# A nanobody against a Chloroflexota thioredoxin family protein

The surface this nanobody covers brings together the start of a helix, neighboring loops and a largely hydrophobic patch of strand. It belongs to the target, a thioredoxin family protein from a Chloroflexota bacterium.

Target sequence: MDIELLYFDGCPSWQHTLADLQALLAEAGRDDEVRLVKVDSMDAAERLRFLGSPTVRVDGRDVESGIPAEGYGMECRLYWVDGKPAGTPPREWLARAIAAG

Starting nanobody: QVQLVESGGGSVQAGGSLRLSCAASGSTSGITLMGWYRQAPGKQRELVAAITSAGRTNYADFVKGRFTISRDNAKNTVYLQMNSLKPEDTAVYYCKAENVFKPYRTDEDQYWGQGTQVTVSS

Computed backbone of the complex, before any changes:
Amino acid sequence: MDIELLYFDGCPSWQHTLADLQALLAEAGRDDEVRLVKVDSMDAAERLRFLGSPTVRVDGRDVESGIPAEGYGMECRLYWVDGKPAGTPPREWLARAIAAG
Amino acid sequence: QVQLVESGGGSVQAGGSLRLSCAASGSTSGITLMGWYRQAPGKQRELVAAITSAGRTNYADFVKGRFTISRDNAKNTVYLQMNSLKPEDTAVYYCKAENVFKPYRTDEDQYWGQGTQVTVSS
């Protein structure tokens, strides 16, 4: 299972997401490692299709359903869960993606 | 402390337009997301639209291209242009400002306006 965490230094909440991923992998009895990918230029953001920090991909698929094919940039990524905004993907989405892998 | 003042509400016929404004004042340097929520009597407050300080927008599904949120960062003001209004859009519209990208947020990381009434007659 290939788990990528793409991040931008200006948005430090990715460390919370890393902790969530590591905890979920341990709970599932898995020893997969999270691969950190730093996005440090607009060219990298476009090439990597980076929707903002943090972005989590499991086997190349974003943990959020129905993501747009545009709007890439070096910025903080906003997540909406049940009408509530957050700066990180919810643990439920991360758990679901890990279980599917 | 941050204070939010909404304006631009009122009564309009179905199909009409209104433009809401929300001005933030005070200690605004930590505000990273501003948006509009609405609450009809007896219903839960729900997202309408939000915009980050970087200009990225998010809209509730019921908006369907009828509303546009915009921001003037120099004035710490957000606007909601509301077109093609329907009776079901009738609600009190609240401005919200928050530090959404702070891990482990508290009540001190978000602020609400007092609300502005929007009434759409059929």

Residues are numbered sequentially along each chain, without an antibody numbering scheme. All structures and outcomes here are computed, so a model's assessment of the interface, rather than an experiment, decides each verdict.

Each candidate is built from and compared with the baseline, the best design so far. Its mutations, always in the binder, carry forward only if it becomes the new baseline.

## CDR3 and the strand patch

Q: How does the starting design respond to E98L + F101L, both in CDR3?

A: Predicted affinity falls sharply. Binder Glu98 only grazes target Pro85, whereas Phe101 lies against target Cys76, Arg77, Leu78 and Gly87. The candidate cannot be placed reliably, but one plausible cost is that leucine lacks the ring's broad face.

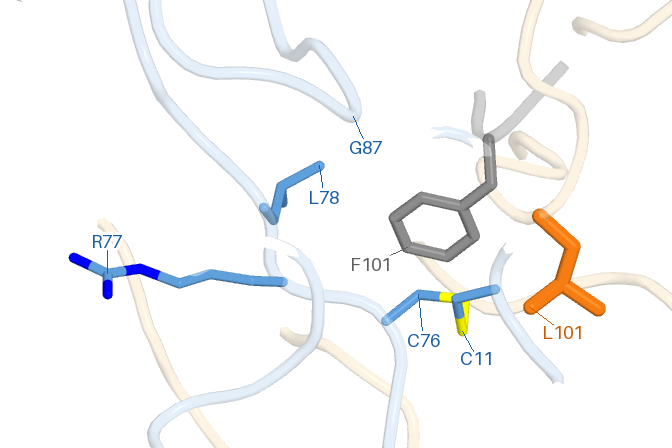
F101L near target Cys76, Arg77 and Leu78, with the old side chain gray, the new one orange and target residues blue. In every panel, a dashed line is a polar contact in that particular model; the text goes by what most predictions agree on, which may be fewer bonds.

Q: What follows from L33V + R56S, in CDR1 and CDR2?

A: The modelled interaction gets weaker. Binder Leu33 reaches target Leu78, Trp80 and Pro85, but the shorter valine reaches only Pro85. Serine loses Arg56's salt bridge to target Glu75 and its hydrogen bond to the Gly71 backbone. Binder Val100 gains a backbone hydrogen bond with target Gly87, apparently too little to compensate.

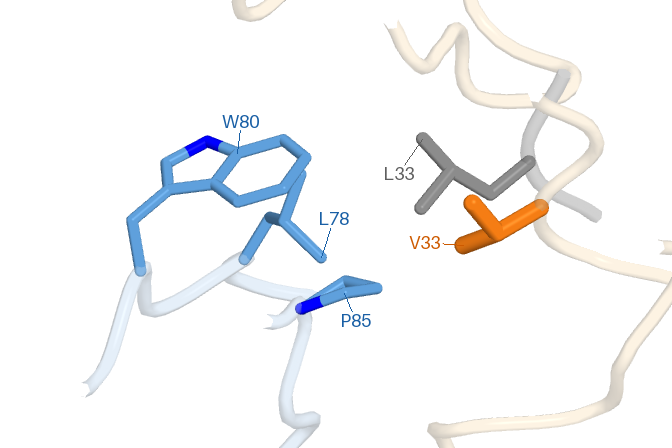
L33V beside target Leu78, Trp80 and Pro85.

Q: And N58Y + E98D, in CDR2 and CDR3?

A: Predicted affinity rises greatly, and this candidate becomes the baseline. Binder Asn58 rests on target Trp80, while tyrosine spans both Trp80 and Leu78. Asp98, like the glutamate, just brushes target Pro85. An aromatic ring covering more hydrophobic surface is the likelier explanation, though neither mutation is tested alone.

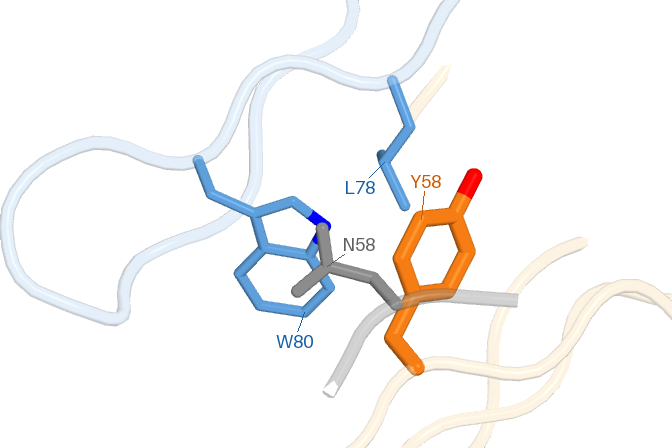
N58Y with target Leu78 and Trp80.

## The target's loops and helix

Q: What does V100I + F101S do at the middle of CDR3?

A: It is strongly disfavored by the calculation. The baseline's Val100 contacts target Leu78, Pro85 and Ala86 and forms a backbone hydrogen bond with Gly87, whereas isoleucine meets only Cys76 and Leu78. Ser101 leaves the ring's site for target Cys11 and a backbone bond with Ser13, and binder Tyr104 loses target His16. CDR3 appears to be dislodged.

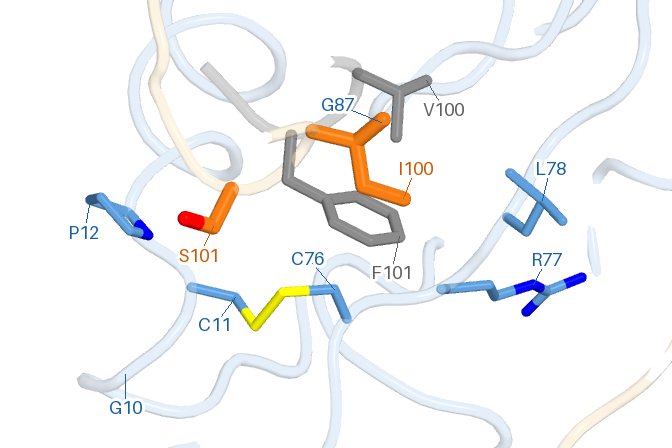
F101S and V100I near target Cys11, Cys76, Leu78 and Gly87.

Q: Does moving an aromatic ring along CDR3, with D98F + Y104Q, change the prediction?

A: Yes, the candidate is much less likely to bind, by the model. Binder Phe98 settles onto target Pro85, but Gln104 has no lasting contact where tyrosine lay against target His16. The new packing does not seem to replace the hold on the helix.

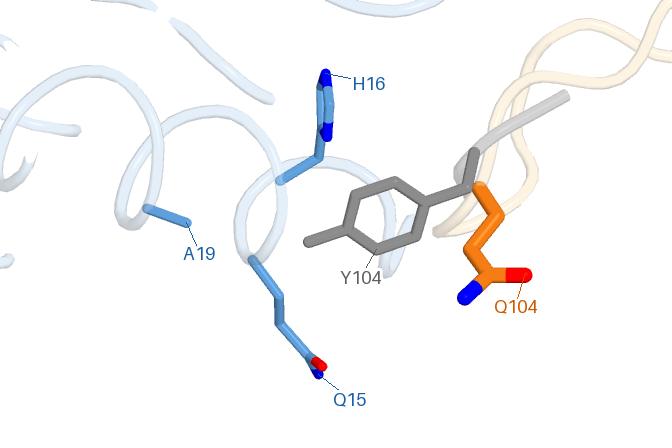
Y104Q facing target Gln15, His16 and Ala19.

Q: How do the conservative mutations R56K + F101L fare?

A: The pair is computed to be highly unfavorable. Binder Lys56 preserves the salt bridge to target Glu75, while Leu101 keeps target Cys76 and Leu78 but loses Arg77 and Gly87. This points toward position 101, where hydrophobicity alone may not be enough.

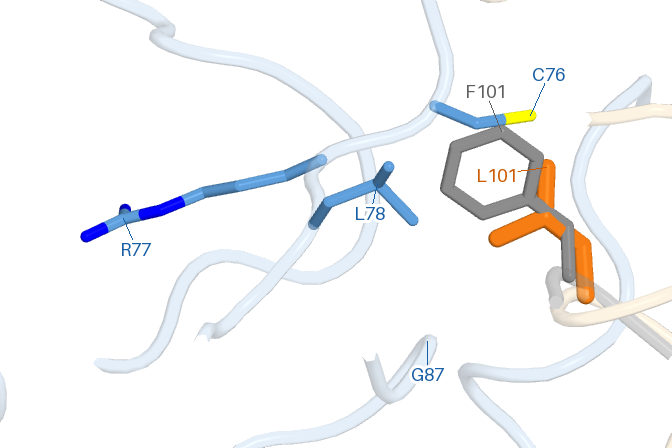
F101L against target Cys76, Arg77, Leu78 and Gly87.

Q: What if arginines in CDR2 and CDR3 become isoleucines, in R56I + R105I?

A: The modelled interaction gets far weaker. Binder Ile56 cannot form a salt bridge and scarcely meets target Glu75. Ile105 has no side-chain donor to replace arginine's hydrogen bond to the target Pro85 backbone, and binder Val100 also slips off Pro85.

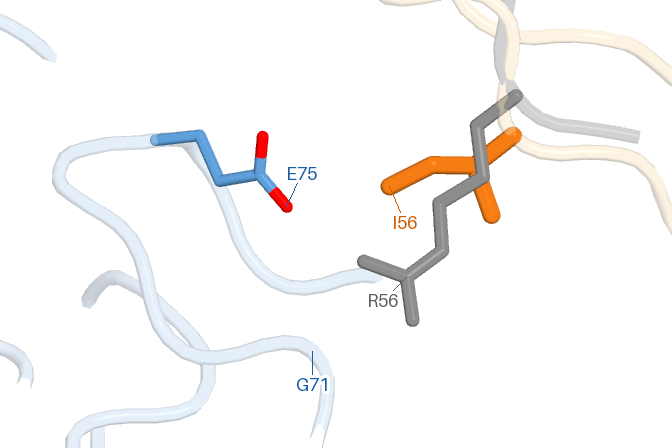
R56I near target Gly71 and Glu75.

Q: What comes of D98V + Y104N in CDR3?

A: Predicted affinity drops steeply, and no dependable pose emerges. Asparagine is probably too small to cover target His16 as binder Tyr104 does. Asp98 hardly contacts the target, so valine's contribution is unclear.

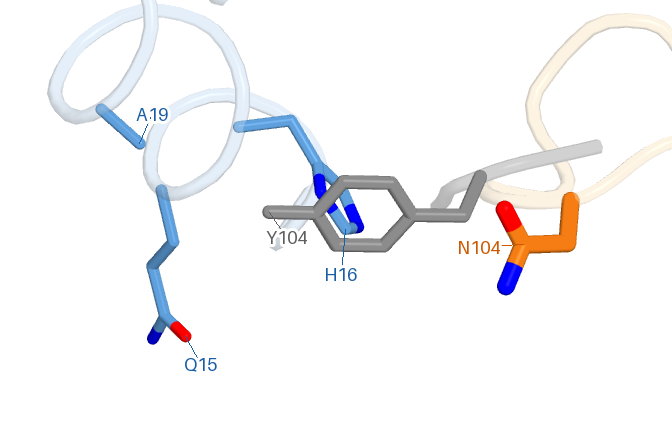
Y104N by target Gln15, His16 and Ala19.

## CDR3 and neighboring CDR1

Q: How is D98P + F101S judged?

A: The calculation disfavors it heavily and leaves its placement uncertain. Serine removes the binder ring that covers the target loop around Arg77. Proline restricts the backbone and might reshape CDR3, although binder Asp98 itself only skims target Pro85.

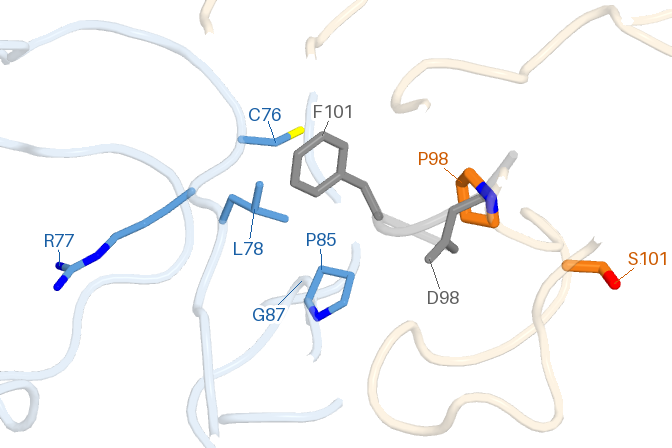
F101S and D98P, laid onto the earlier design's pose, near target Arg77, Leu78 and Pro85.

Q: What happens with polar side chains in CDR1 and CDR3, through L33S + V100Q?

A: Binding becomes far less likely, by the model, which finds no convincing arrangement. Binder Leu33 and Val100 both sit on target Leu78 and Pro85. These nonpolar side chains offer serine and glutamine no hydrogen-bond partners, which may explain the result.

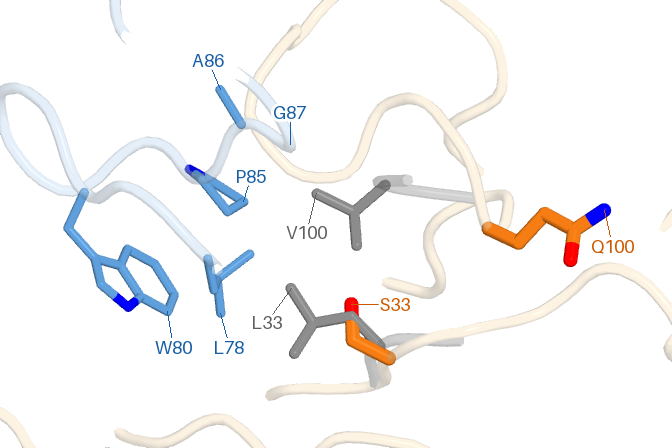
V100Q and L33S, laid onto the earlier design's pose, by target Leu78, Trp80 and Pro85.

Q: What about F101D + R105Q, both in CDR3?

A: Predicted affinity falls a long way. Of the ring's former partners, binder Asp101 retains only target Cys76, and it forms no salt bridge with nearby Arg77. Gln105, shorter than arginine, loses the hydrogen bond to target Pro85, while binder Val100 lets go of target Ala86.

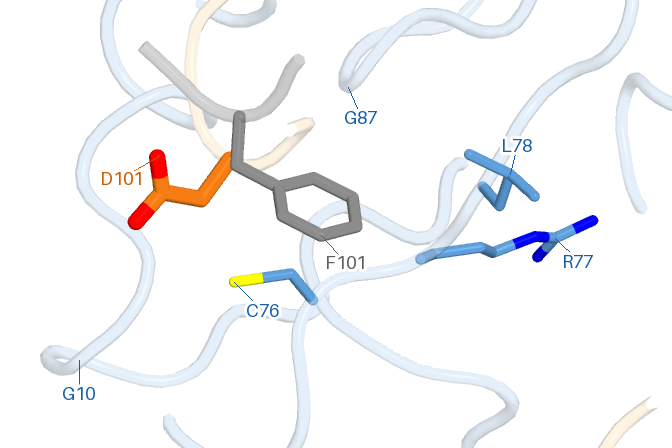
F101D near target Cys76, Arg77, Leu78 and Gly87.

Q: Where does F101W + Y104W, enlarging the CDR3 rings, lead?

A: It is favored by the calculation and becomes the baseline. Binder Trp101 keeps phenylalanine's contacts, adds packing and a backbone hydrogen bond with target Ser13, and bonds to the Arg77 backbone. Unlike phenylalanine, its ring has an NH to donate. Binder Trp104 covers target Gln15 as well as His16 and hydrogen-bonds to His16 through its backbone. Either tryptophan, or both, could account for the gain.

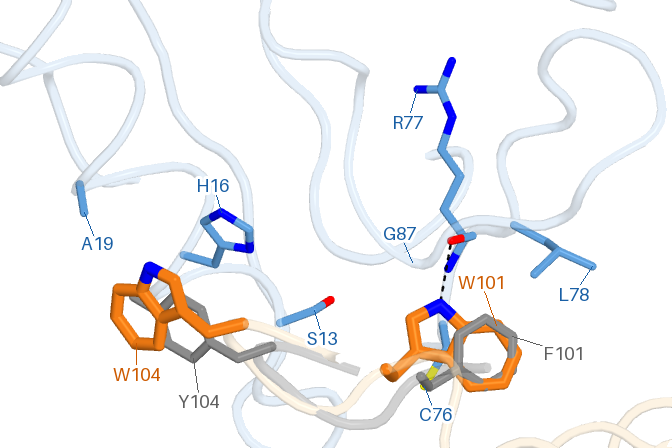
F101W and Y104W with target Ser13, His16, Arg77 and Leu78.

## The helix face and the strand edge

Q: How does L33K + W104Q, in CDR1 and CDR3, compare?

A: The modelled interaction weakens greatly, with no trustworthy pose. Lysine puts a charge where binder Leu33 meets nonpolar target Leu78 and Pro85, and glutamine removes the ring lying on target Gln15 and His16. Both are plausible liabilities.

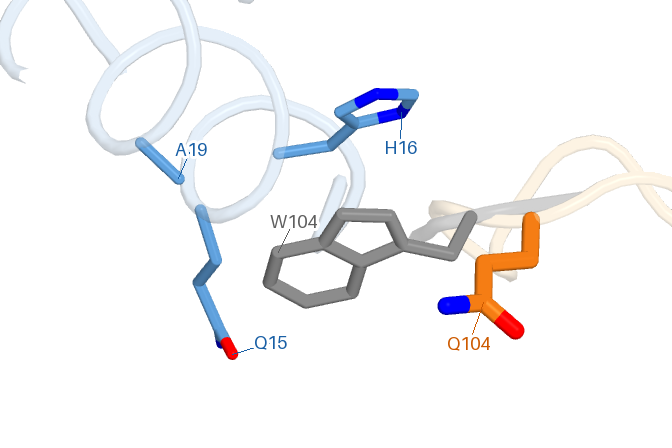
W104Q, laid onto the earlier design's pose, near target Gln15, His16 and Ala19.

Q: What is the effect of W104D + R105M, adjacent in CDR3?

A: The calculation finds it very unfavorable. Neither new residue keeps a stable contact, so the binder loses target Gln15, His16 and the hydrogen bond to Pro85. Binder Trp101 also parts from target Ser13, suggesting that these CDR3 contacts support one another.

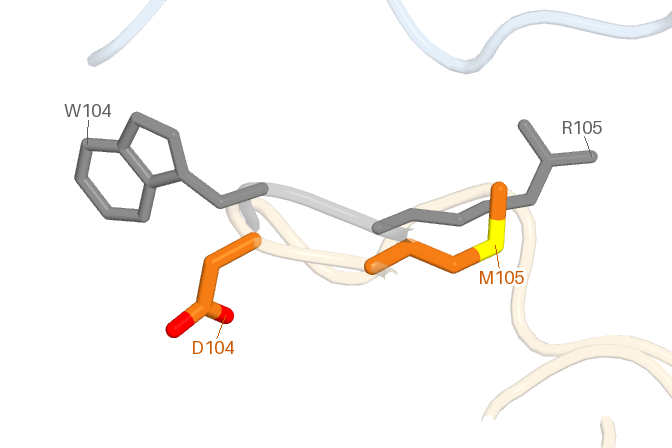
W104D and R105M, with the old binder laid onto the new pose and no target residue close enough to be drawn.

Q: And A50N + W104Y, in CDR2 and CDR3?

A: Predicted affinity falls. Binder Ala50 nestles against target Trp80, whereas the larger, polar asparagine only grazes Trp80 and Pro85. Tyr104 contacts target His16 and Ala19 but lacks tryptophan's Gln15 packing and hydrogen bond. Keeping a ring may limit the loss.

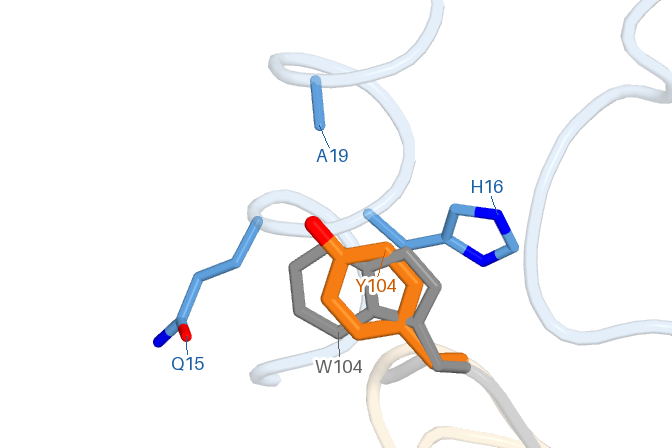
W104Y beside target Gln15, His16 and Ala19.

Q: What do further CDR3 aromatics, D98F + R105W, bring?

A: They leave the design much less likely to bind, by the model. Both rings rest on target Pro85, and Trp105 also reaches Ala86, but arginine's hydrogen bond disappears. Binder Val100 loses those same target residues and Trp101 loses its packing on target Ser13, so the added bulk seems to displace existing contacts.

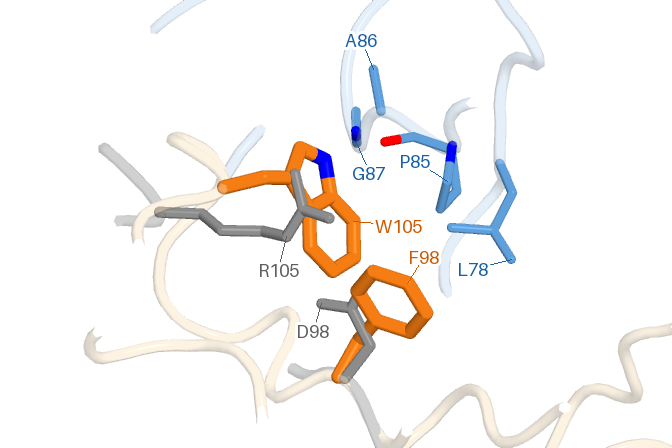
R105W and D98F near target Pro85 and Ala86, with the old binder laid onto the new pose.

## The target's Leu78 and the start of the helix

Q: How does the model treat Y58F + W101I, in CDR2 and CDR3?

A: It computes a much weaker interaction and cannot settle on a pose. Binder Phe58 keeps a ring suited to target Leu78 and Trp80, losing only a hydroxyl. Ile101 is the stronger suspect, lacking the breadth and ring NH with which tryptophan links target Ser13 and Arg77.

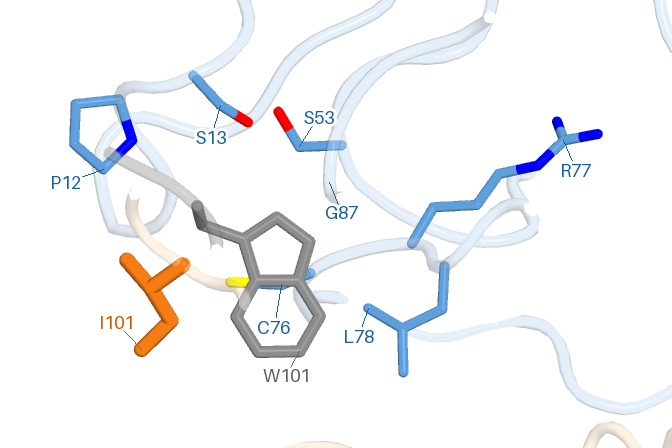
W101I near target Ser13, Cys76, Arg77 and Leu78.

Q: What results from K102R + W104D in CDR3?

A: The pair is strongly disfavored by the calculation. Binder residue 102 makes no consistent contact as lysine or arginine, making position 104 the likelier cause. Aspartate loses target Gln15 and His16, and the backbone bonds from binder Val100 to target Gly87 and from Trp101 to Ser13 vanish too.

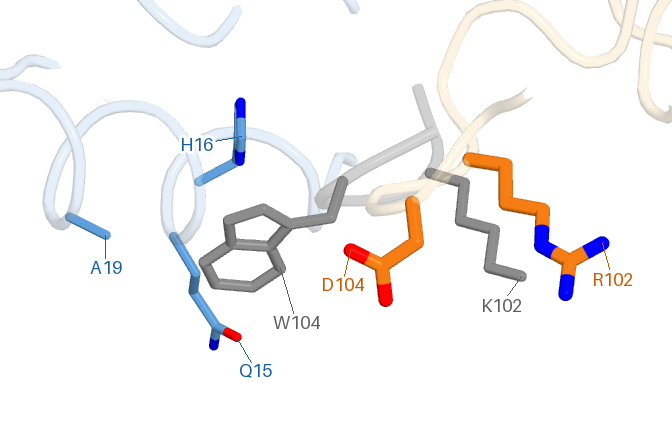
W104D facing target Gln15, His16 and Ala19.

Q: What does L33D + P103L do in CDR1 and CDR3?

A: Predicted affinity declines sharply, and the pose is unresolved. Aspartate brings a charge to binder Leu33's site on target Leu78 and Pro85. Binder Pro103 lies against target Pro12, and replacing its rigid ring may loosen CDR3.

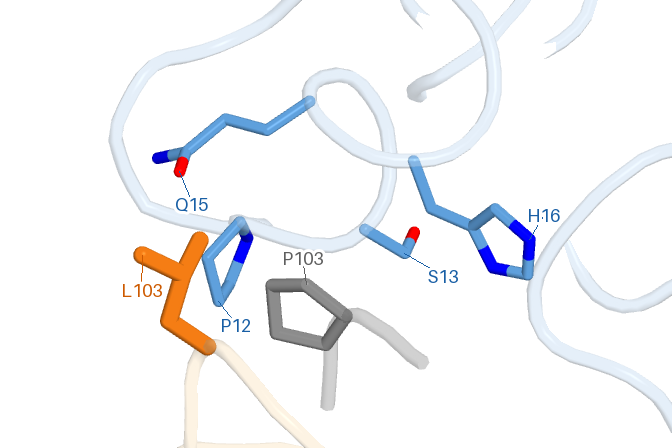
P103L, laid onto the earlier design's pose, by target Pro12, Ser13 and His16.

## What this target wants

The best design carries N58Y + E98D + F101W + Y104W. Its predicted affinity is far above the start's, and its interface is modelled with confidence.

Final nanobody: QVQLVESGGGSVQAGGSLRLSCAASGSTSGITLMGWYRQAPGKQRELVAAITSAGRTYYADFVKGRFTISRDNAKNTVYLQMNSLKPEDTAVYYCKADNVWKPWRTDEDQYWGQGTQVTVSS

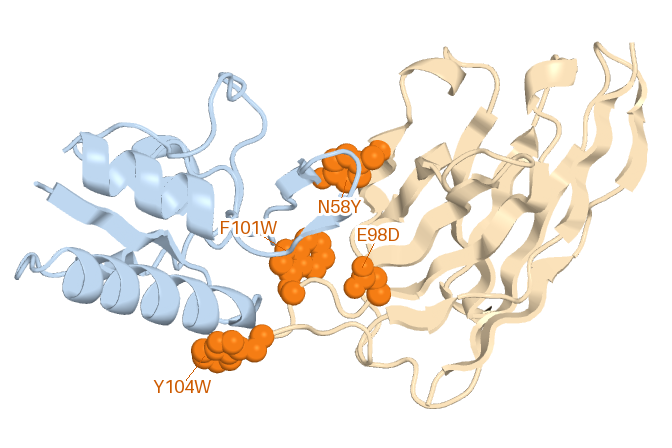
The final complex, with the target pale blue, the binder pale orange and side chains that differ from the start as orange spheres.

Because mutations come in pairs, preferences at single positions remain inferences. The predictions favor large aromatics at binder positions 101 and 104, with tryptophan at both faring best: one bridges target Ser13 and the Cys76 to Leu78 loop, and the other covers Gln15 and His16. Over the patch formed by target Leu78, Trp80 and Pro85, they favor binder Tyr58, nonpolar Leu33 and Val100, and a small Ala50, alongside the unmutated framework Leu47.

Around that core, the predictions favor keeping binder Arg56 for target Glu75, Arg105 for the Pro85 backbone, Pro103 against Pro12, and Asp98 at the margin. They disfavor nonaromatic residues at binder 101 or 104, polar or charged residues at 33, bulkier ones at 100, and hydrophobic replacements at 98 or for either arginine.